Engineer: The surface in question is a helix and its neighbouring loops on holo-[acyl-carrier-protein] synthase from Bifidobacterium, and the binder covering it is a nanobody. Numbering runs sequentially along each chain.

The target is: MLGLGHDVVDVGAFAEQLEMPGTRMTRLFSARECRQASLRASIKHDGEALHLAAKWAAKESVVKAWCEALVGRGITERPYTVDDTPWSRIEIVDDATGCPRVVMAAEVHVELCRSLAVTESAEPVWHVSISHDGGIASAVAVLDMRE

The starting nanobody is: QVQLVESGGGLVQAGDSLRLSCAASGRIYSNDLMGWFRQALGKEREFVAVILWGGGVTYYTDSVKGRFTISRDNAKNTVYLQMNSLKPEDTAVYYCARDTGPITGRLSRPESYDYWGQGTQVTVSS

Folding the sequences together gives this model.
């Protein structure tokens, strides 16, 4: 295990921010993520904001796990700044069984590999878990290396 | 000083293939990026493809996916661009680029690359 990240999101506060006129929060998600959140909300008869908040908690957990992996390797350089993080290209996508998966756009994946100084025999692997209850969305992400 | 020399350009017909080569004057290190950009007449230089030297991980602009393949030869310090199913829209000067500097997160931006070749012309006639 190279890194571990955890995040919690207040769903109510998140929903309020999504509804603000001129909000840029939908830019944090890809079209696919928005479609899946809407579909999930329809199936479960709850709010789209809940499912987007869950994906947001997971994205933040991924970035935290990435940062911890760099720190653990003594690497001080970061591929992205706080303002420059390509959130919509770090996707949290449900698989056919409904389990969340981390899907990085190819450009972000190159940066991940470069930042970790990955050799030809190693492959970064993500694990993510999400829960929500009591108005809170929570996610944990693990960055691992398959050799 | 690192020098990059492109070769393999030329005039071809739509549907043809070309292979571009870019030889580096010195050793390419595992954390280096090697890439291809192109510039059509009257347009800005645009990203085509990049390879991370040590791991061989690649990234392509959408318009070339499935048609172009970037590859490398460690022994020759050379990166290649295999261009298949060429279209008139691929007509441009193709530039080899190398980044040895700090990680930037902007692989598709020309500003992210330290060294450039002089370019090789590719012209695709209809």
């Amino acid at each position: 295990m190279l890194g571990l990240g955890h995040d919690v999101v207040d769903v109510g506060a998140f929903a309020e921010q999504l509804e603000m006129p001129g909000t840029r929060m939908t830019r944090l998600f890809s079209a696919r993520e928005c479609r899946q959140a809407s579909l999930r909300a329809s199936i479960k008869h709850d709010g789209e904001a809940l499912h987007l908040a869950a994906k947001w908690a997971a994205k933040e957990s991924v970035v935290k796990a990435w940062c911890e992996a760099l720190v653990g390797r003594g690497i001080t350089e970061r591929p992205y700044t706080v303002d420059d993080t390509p959130w919509s290209r770090i996707e949290i996508v449900d698989d056919a069984t409904g389990c969340p998966r981390v899907v990085m756009a190819a450009e972000v994946h190159v940066e991940l590999c470069r930042s970790l100084a990955v050799t030809e025999s190693a492959e970064p692997v993500w694990h993510v878990s999400i829960s929500h209850d009591g108005g809170i969305a929570s996610a944990v992400a693990v960055l691992d290396m398959r050799e | 000083q690192v020098q990059l020399v492109e070769s393999g350009g030329g005039l071809v017909q739509a549907g043809d293939s070309l292979r571009l080569s870019c030889a580096a004057s010195g050793r390419i290190y595992s954390n280096d990026l090697m890439g291809w950009f192109r510039q059509a007449l009257g347009k800005e230089r645009e990203f085509v493809a990049v390879i991370l030297w040590g791991g061989g991980v690649t990234y392509y602009t959408d318009s070339v996916k499935g048609r172009f393949t970037i590859s490398r030869d460690n022994a020759k310090n050379t990166v290649y661009l295999q261009m298949n199913s060429l279209k008139p829209e691929d007509t441009a000067v193709y530039y080899c680029a190398r980044d040895t500097g700090p990680i930037t997160g902007r692989l598709s931006r020309p500003e992210s690359y330290d060294y450039w070749g002089q370019g090789t012309q590719v012209t695709v006639s209809s």

Analyst: Every structure and binding effect here is a computed prediction, not a measurement. The target's helix presents Glu107, Val110, Glu111, Cys113 and Arg114 to the binder's three CDR loops. Alongside it, the target's Asp84 and Glu120 form salt bridges with the binder's Arg106 and Arg72.

Engineer: The binder's Asn31, in CDR1, hydrogen-bonds to the target's Arg114 through both backbone and side chain. Tell me whether N31E affects binding.

Analyst: It seems to: predicted binding weakens sharply. The mutant has no reliable pose, so any reason is tentative, but a negative charge may be unwelcome near the target's acidic loops.

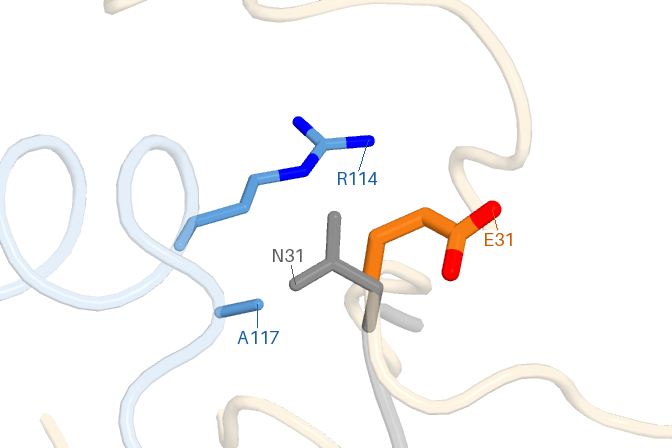
N31E beside the target's Arg114 and Ala117, with the old side chain gray, the new one orange and target residues blue. The close-ups each come from a single predicted structure, whose polar contacts are dashed; the text counts only contacts that most of the models share.

Engineer: Is N31L, replacing that same hydrogen-bonding asparagine, a gain-of-affinity substitution?

Analyst: No, it reduces predicted affinity. Leucine keeps the backbone bond and rests against the target's Ala117, but cannot make the side-chain bond. CDR3 also gains two polar contacts and loses one, so the missing asparagine bond is only a plausible cause.

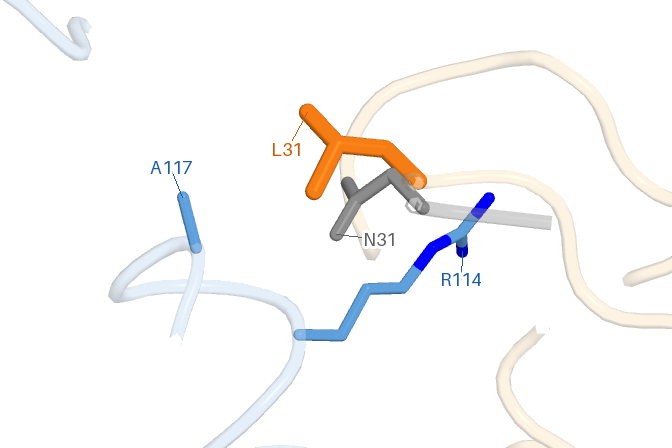
N31L with the target's Arg114 and Ala117.

Engineer: The binder's Leu107, in CDR3, lies against the target's Glu107, Val110 and Glu111. Does L107F leave binding better or worse than the running best?

Analyst: Much worse, by prediction, with no dependable pose. The rigid ring may be too bulky for that spot on the helix.

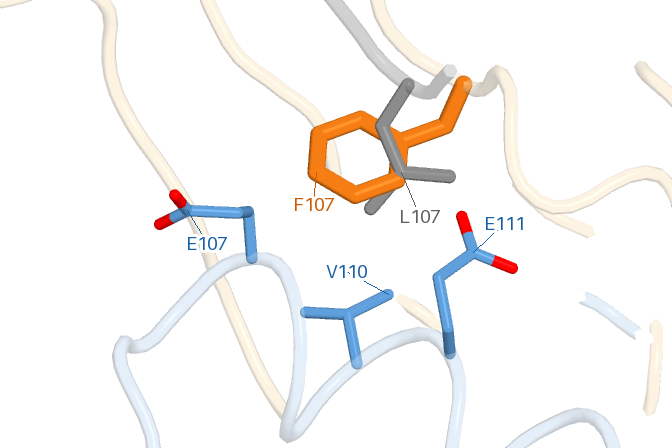
L107F with the target's Glu107, Val110 and Glu111.

Engineer: Gly54, in the binder's CDR2, just grazes the target's Thr119 and Glu120. Would G54S make the binder better?

Analyst: Probably not; it looks far worse, and the modelled placement is uncertain. Serine is small, so I suspect either very little room or a backbone shape that only glycine adopts easily.

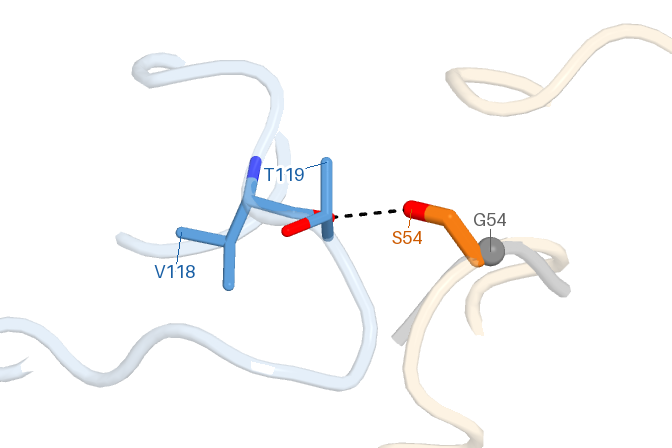
G54S with the target's Val118 and Thr119.

Engineer: Back at the binder's Asn31, with its bonds to the target's Arg114, tell me whether N31R affects binding.

Analyst: It doesn't appear to in the prediction. Arginine keeps the backbone bond and forms a salt bridge with the target's Glu77, but loses the side-chain bond and brings positive charge close to Arg114. These effects may cancel. The starting design remains the running best.

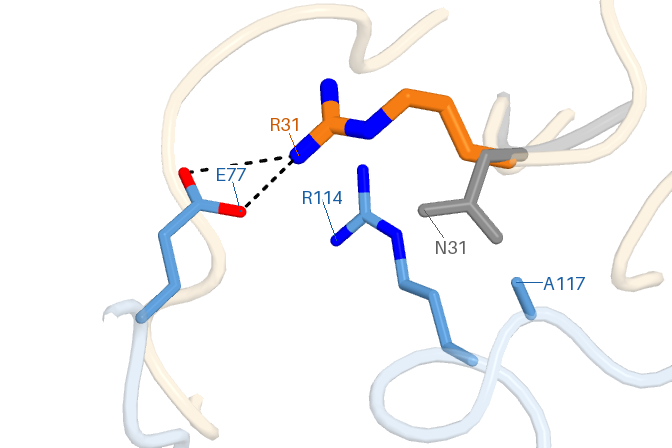
N31R with the target's Glu77, Arg114 and Ala117.

Engineer: Is G54K, at the binder glycine that skims the target's Thr119 and Glu120, a gain-of-affinity substitution?

Analyst: No, predicted affinity falls steeply, and no trustworthy pose emerges. A nearby glutamate might suit lysine, but losing glycine seems to matter more.

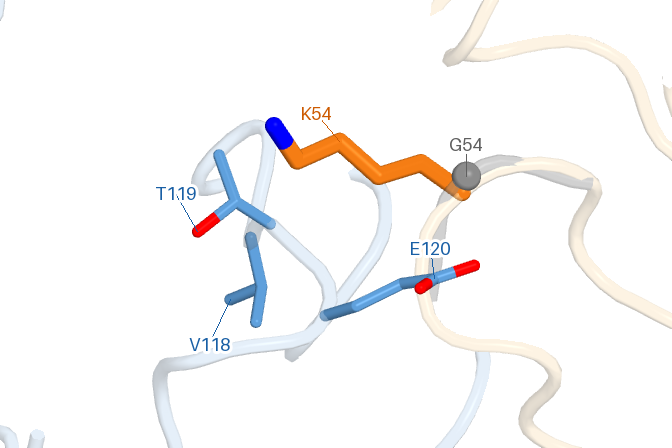
G54K superimposed on the earlier pose, with the target's Val118, Thr119 and Glu120.

Engineer: The binder's Leu52, in CDR2, sits against the target's Cys113 and Arg114. Does L52Y leave binding better or worse?

Analyst: Far better, as modelled. Tyrosine keeps both contacts and adds a hydrogen bond to the backbone of the target's Val118. Its ring probably covers the helix while its hydroxyl anchors the adjoining loop. This mutant becomes the running best.

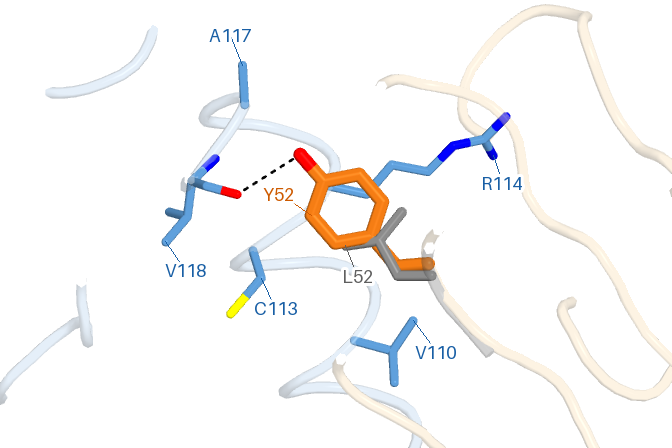
L52Y with the target's Val110, Cys113, Arg114, Ala117 and Val118.

Engineer: Pro102, in the binder's CDR3, has only a glancing contact with the target's Glu77. Would P102N make the binder better?

Analyst: Probably not; predicted binding looks unchanged. The new residue's backbone bonds to the target's Arg114, and the binder's Arg106 bonds to the backbone of the target's Asp84. Why these bring no gain is unclear. Proline stays.

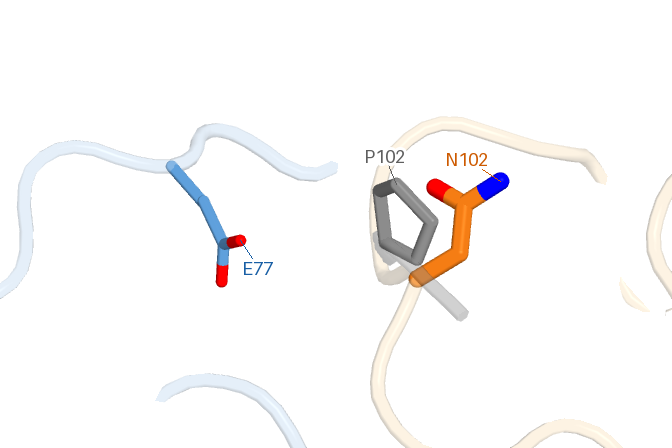
P102N with the target's Glu77.

Engineer: The binder's Leu107 touches the target's Glu107, Val110 and Glu111, and now has a backbone bond to Glu107. Tell me whether L107R affects binding.

Analyst: It seems to: predicted binding weakens greatly. The pose shifts, and the arginine bonds to the target's Val82 and Asp83 instead. The binder's Asp99 and Ile103 lose contacts with Arg114, and Ile103 also leaves the target's Pro79. Despite the glutamates, arginine is probably too long for the original spot.

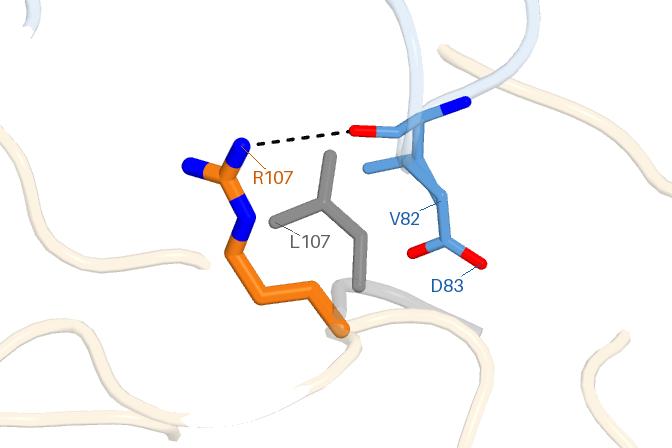
L107R in superimposed models, with the target's Val82 and Asp83.

Engineer: The binder's Gly54 lightly brushes the target's Val118, Thr119 and Glu120. Is G54F a gain-of-affinity substitution?

Analyst: No, it greatly reduces predicted affinity. The ring does contact the target's Ala117 and Thr119, while the binder's Leu107 loses its backbone bond to the helix. With small, charged and aromatic replacements all faring badly, glycine itself seems to be what this loop needs.

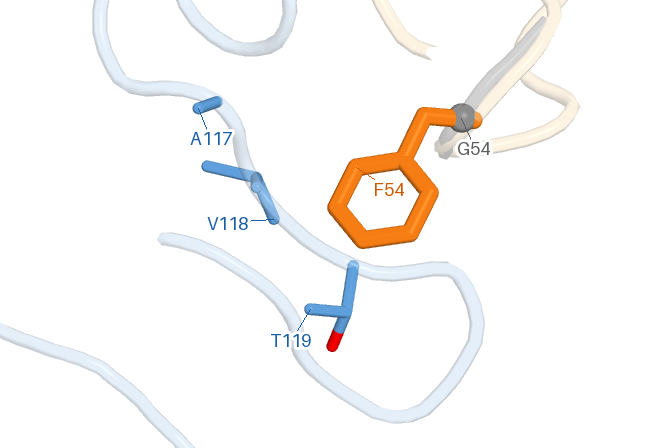
G54F with the target's Ala117, Val118 and Thr119.

Engineer: Ile103, in the binder's CDR3, nestles against the target's Pro79, Arg114 and Ser115. Does I103K leave binding better or worse than the running best?

Analyst: Better, in the prediction, though lysine makes only faint contact with the target's Arg78 and Pro79. The gains lie elsewhere: the binder's Gly101 bonds to Arg114, its Thr104 bonds to the backbone of Arg78, and its Tyr52 reaches the target's Ala117. Removing isoleucine may let CDR3 settle differently. The running best is now L52Y+I103K.

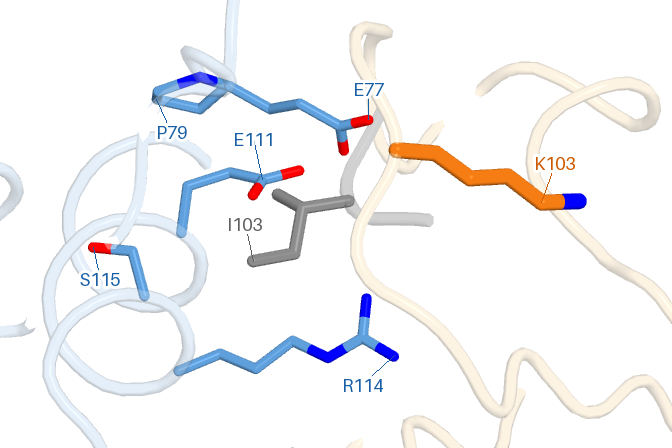
I103K with the target's Glu77, Pro79, Glu111, Arg114 and Ser115.

Engineer: In that design, the binder's Leu107 rests on the target's Val110 and Glu111. Would L107V make the binder better?

Analyst: Probably, yes; predicted binding improves. Valine touches both, plus the target's Glu107, and its backbone bonds to Glu111. The binder's Arg106 gains salt bridges to both glutamates, although it nears the target's positive Arg89 and loses its bond to the Asp84 backbone. The binder's Thr104 also leaves the target's Tyr80 and Thr81. A shorter side chain plausibly lets CDR3 sit closer to the helix. L107V joins the running best.

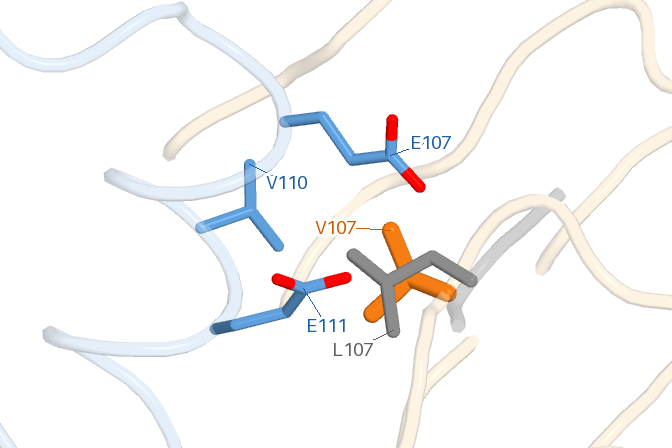
L107V with the target's Glu107, Val110 and Glu111.

Engineer: Leu33, in the binder's CDR1, leans on the target's Arg114. Tell me whether L33W affects binding.

Analyst: It seems to: predicted binding is much weaker, with no convincing pose. Tryptophan can stack on arginine, but here it may crowd a residue that several binder positions already surround.

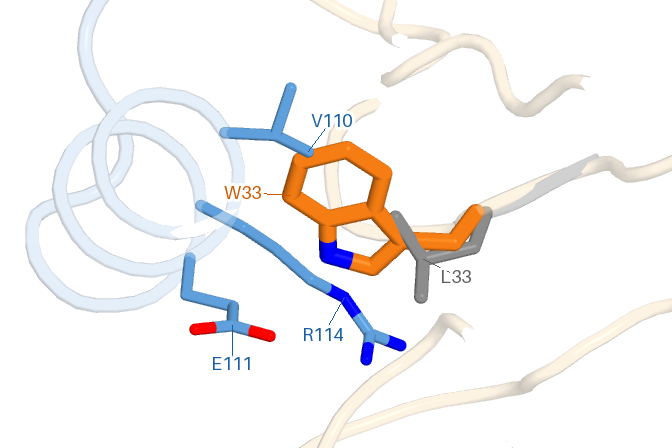
L33W superimposed on the earlier pose, with the target's Val110, Glu111 and Arg114.

Engineer: The binder's Val107 contacts the target's Glu107, Val110 and Glu111, with a backbone bond to Glu111. Is V107R a gain-of-affinity substitution?

Analyst: No, predicted affinity drops a long way. The binder adopts a different pose, in which the arginine merely grazes the target's Asp83. This again suggests that the position needs a compact, nonpolar residue.

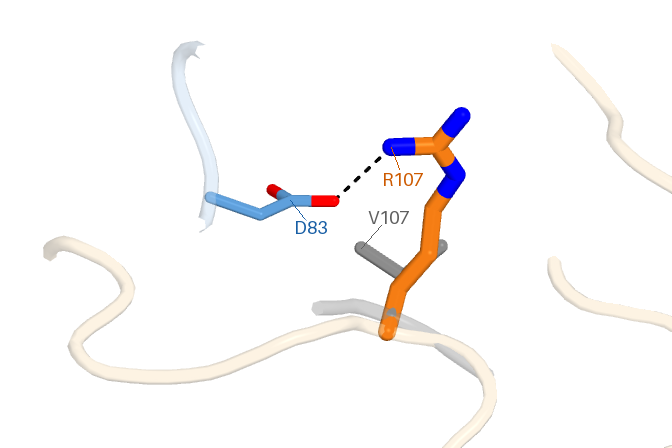
V107R in superimposed models, with the target's Asp83.

Engineer: Gly55, in the binder's CDR2, makes slight contact with the target's Val118, Thr119 and Glu120. Does G55K leave binding better or worse?

Analyst: Neither; predicted binding looks about equal. Lysine lies along those residues and the target's Cys113, bonds to the backbone of its Ala122 and forms a salt bridge with its Glu123. However, the binder's Asn31 and Asp99 lose their backbone bonds to Arg114, and its Lys103 approaches that positive charge. Gains at the edge may be offset at the centre, and glycine stays.

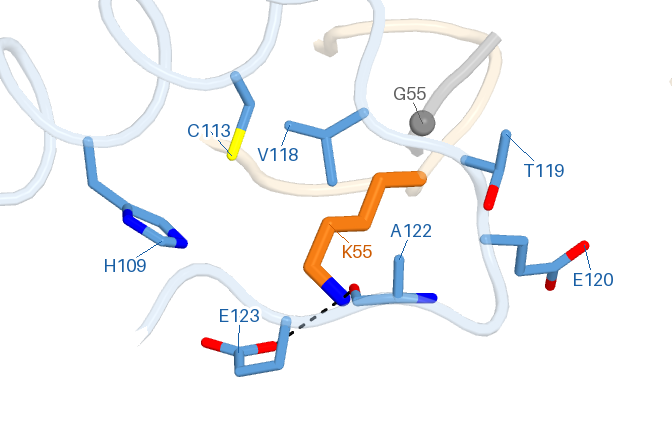
G55K with the target's His109, Cys113, Val118, Thr119, Glu120, Ala122 and Glu123.

Engineer: The binder's Tyr52 covers the target's Cys113, Arg114 and Ala117 and bonds to the Val118 backbone. Would Y52M make the binder better?

Analyst: Probably not; predicted binding looks worse. Methionine keeps Cys113 and Arg114 but loses Ala117 and the hydrogen bond, and other contacts rearrange. Like leucine, it lacks both ring and hydroxyl, so either could explain tyrosine's advantage.

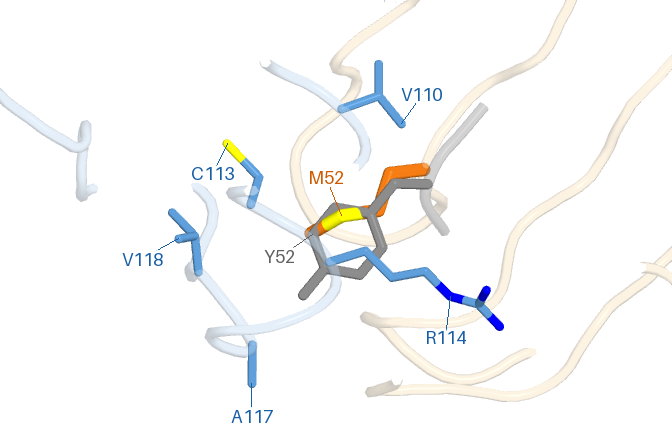
Y52M with the target's Val110, Cys113, Arg114, Ala117 and Val118.

Engineer: Which design comes out best overall?

Analyst: L52Y+I103K+L107V, which is predicted to bind far better than the start, with a confidently modelled interface.

Its sequence is: QVQLVESGGGLVQAGDSLRLSCAASGRIYSNDLMGWFRQALGKEREFVAVIYWGGGVTYYTDSVKGRFTISRDNAKNTVYLQMNSLKPEDTAVYYCARDTGPKTGRVSRPESYDYWGQGTQVTVSS

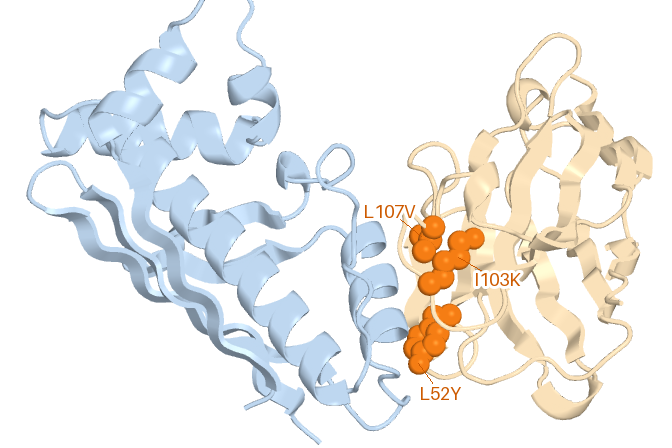
The whole final complex, with the target pale blue, the binder pale orange and the substituted side chains as orange spheres.

Engineer: What does this target want from a binder?

Analyst: The predictions favor surrounding the target's Arg114 with the binder's Asn31, Leu33, Tyr52, Asp99 and Gly101, which together supply backbone bonds, nonpolar contact and a salt bridge. At binder position 52 they favor tyrosine, spanning the helix and the Val118 backbone. At binder position 107 they favor a compact valine against the target's Val110, flanked by Arg106 and Ser108 engaging the helix glutamates. The binder's Val57 and Tyr59 cover more of the helix, and its Arg72 and Arg109 pair with the target's Glu120 and Asp84. Lysine is preferred to isoleucine at 103, apparently for indirect reasons.

They disfavor replacing the binder's Gly54, or placing phenylalanine or arginine at 107, tryptophan at 33, methionine at 52, or glutamate or leucine at 31. Extra salt bridges from 31 or 55 bring no predicted gain, so a good fit on the helix appears to matter more than added charge pairs at the rim.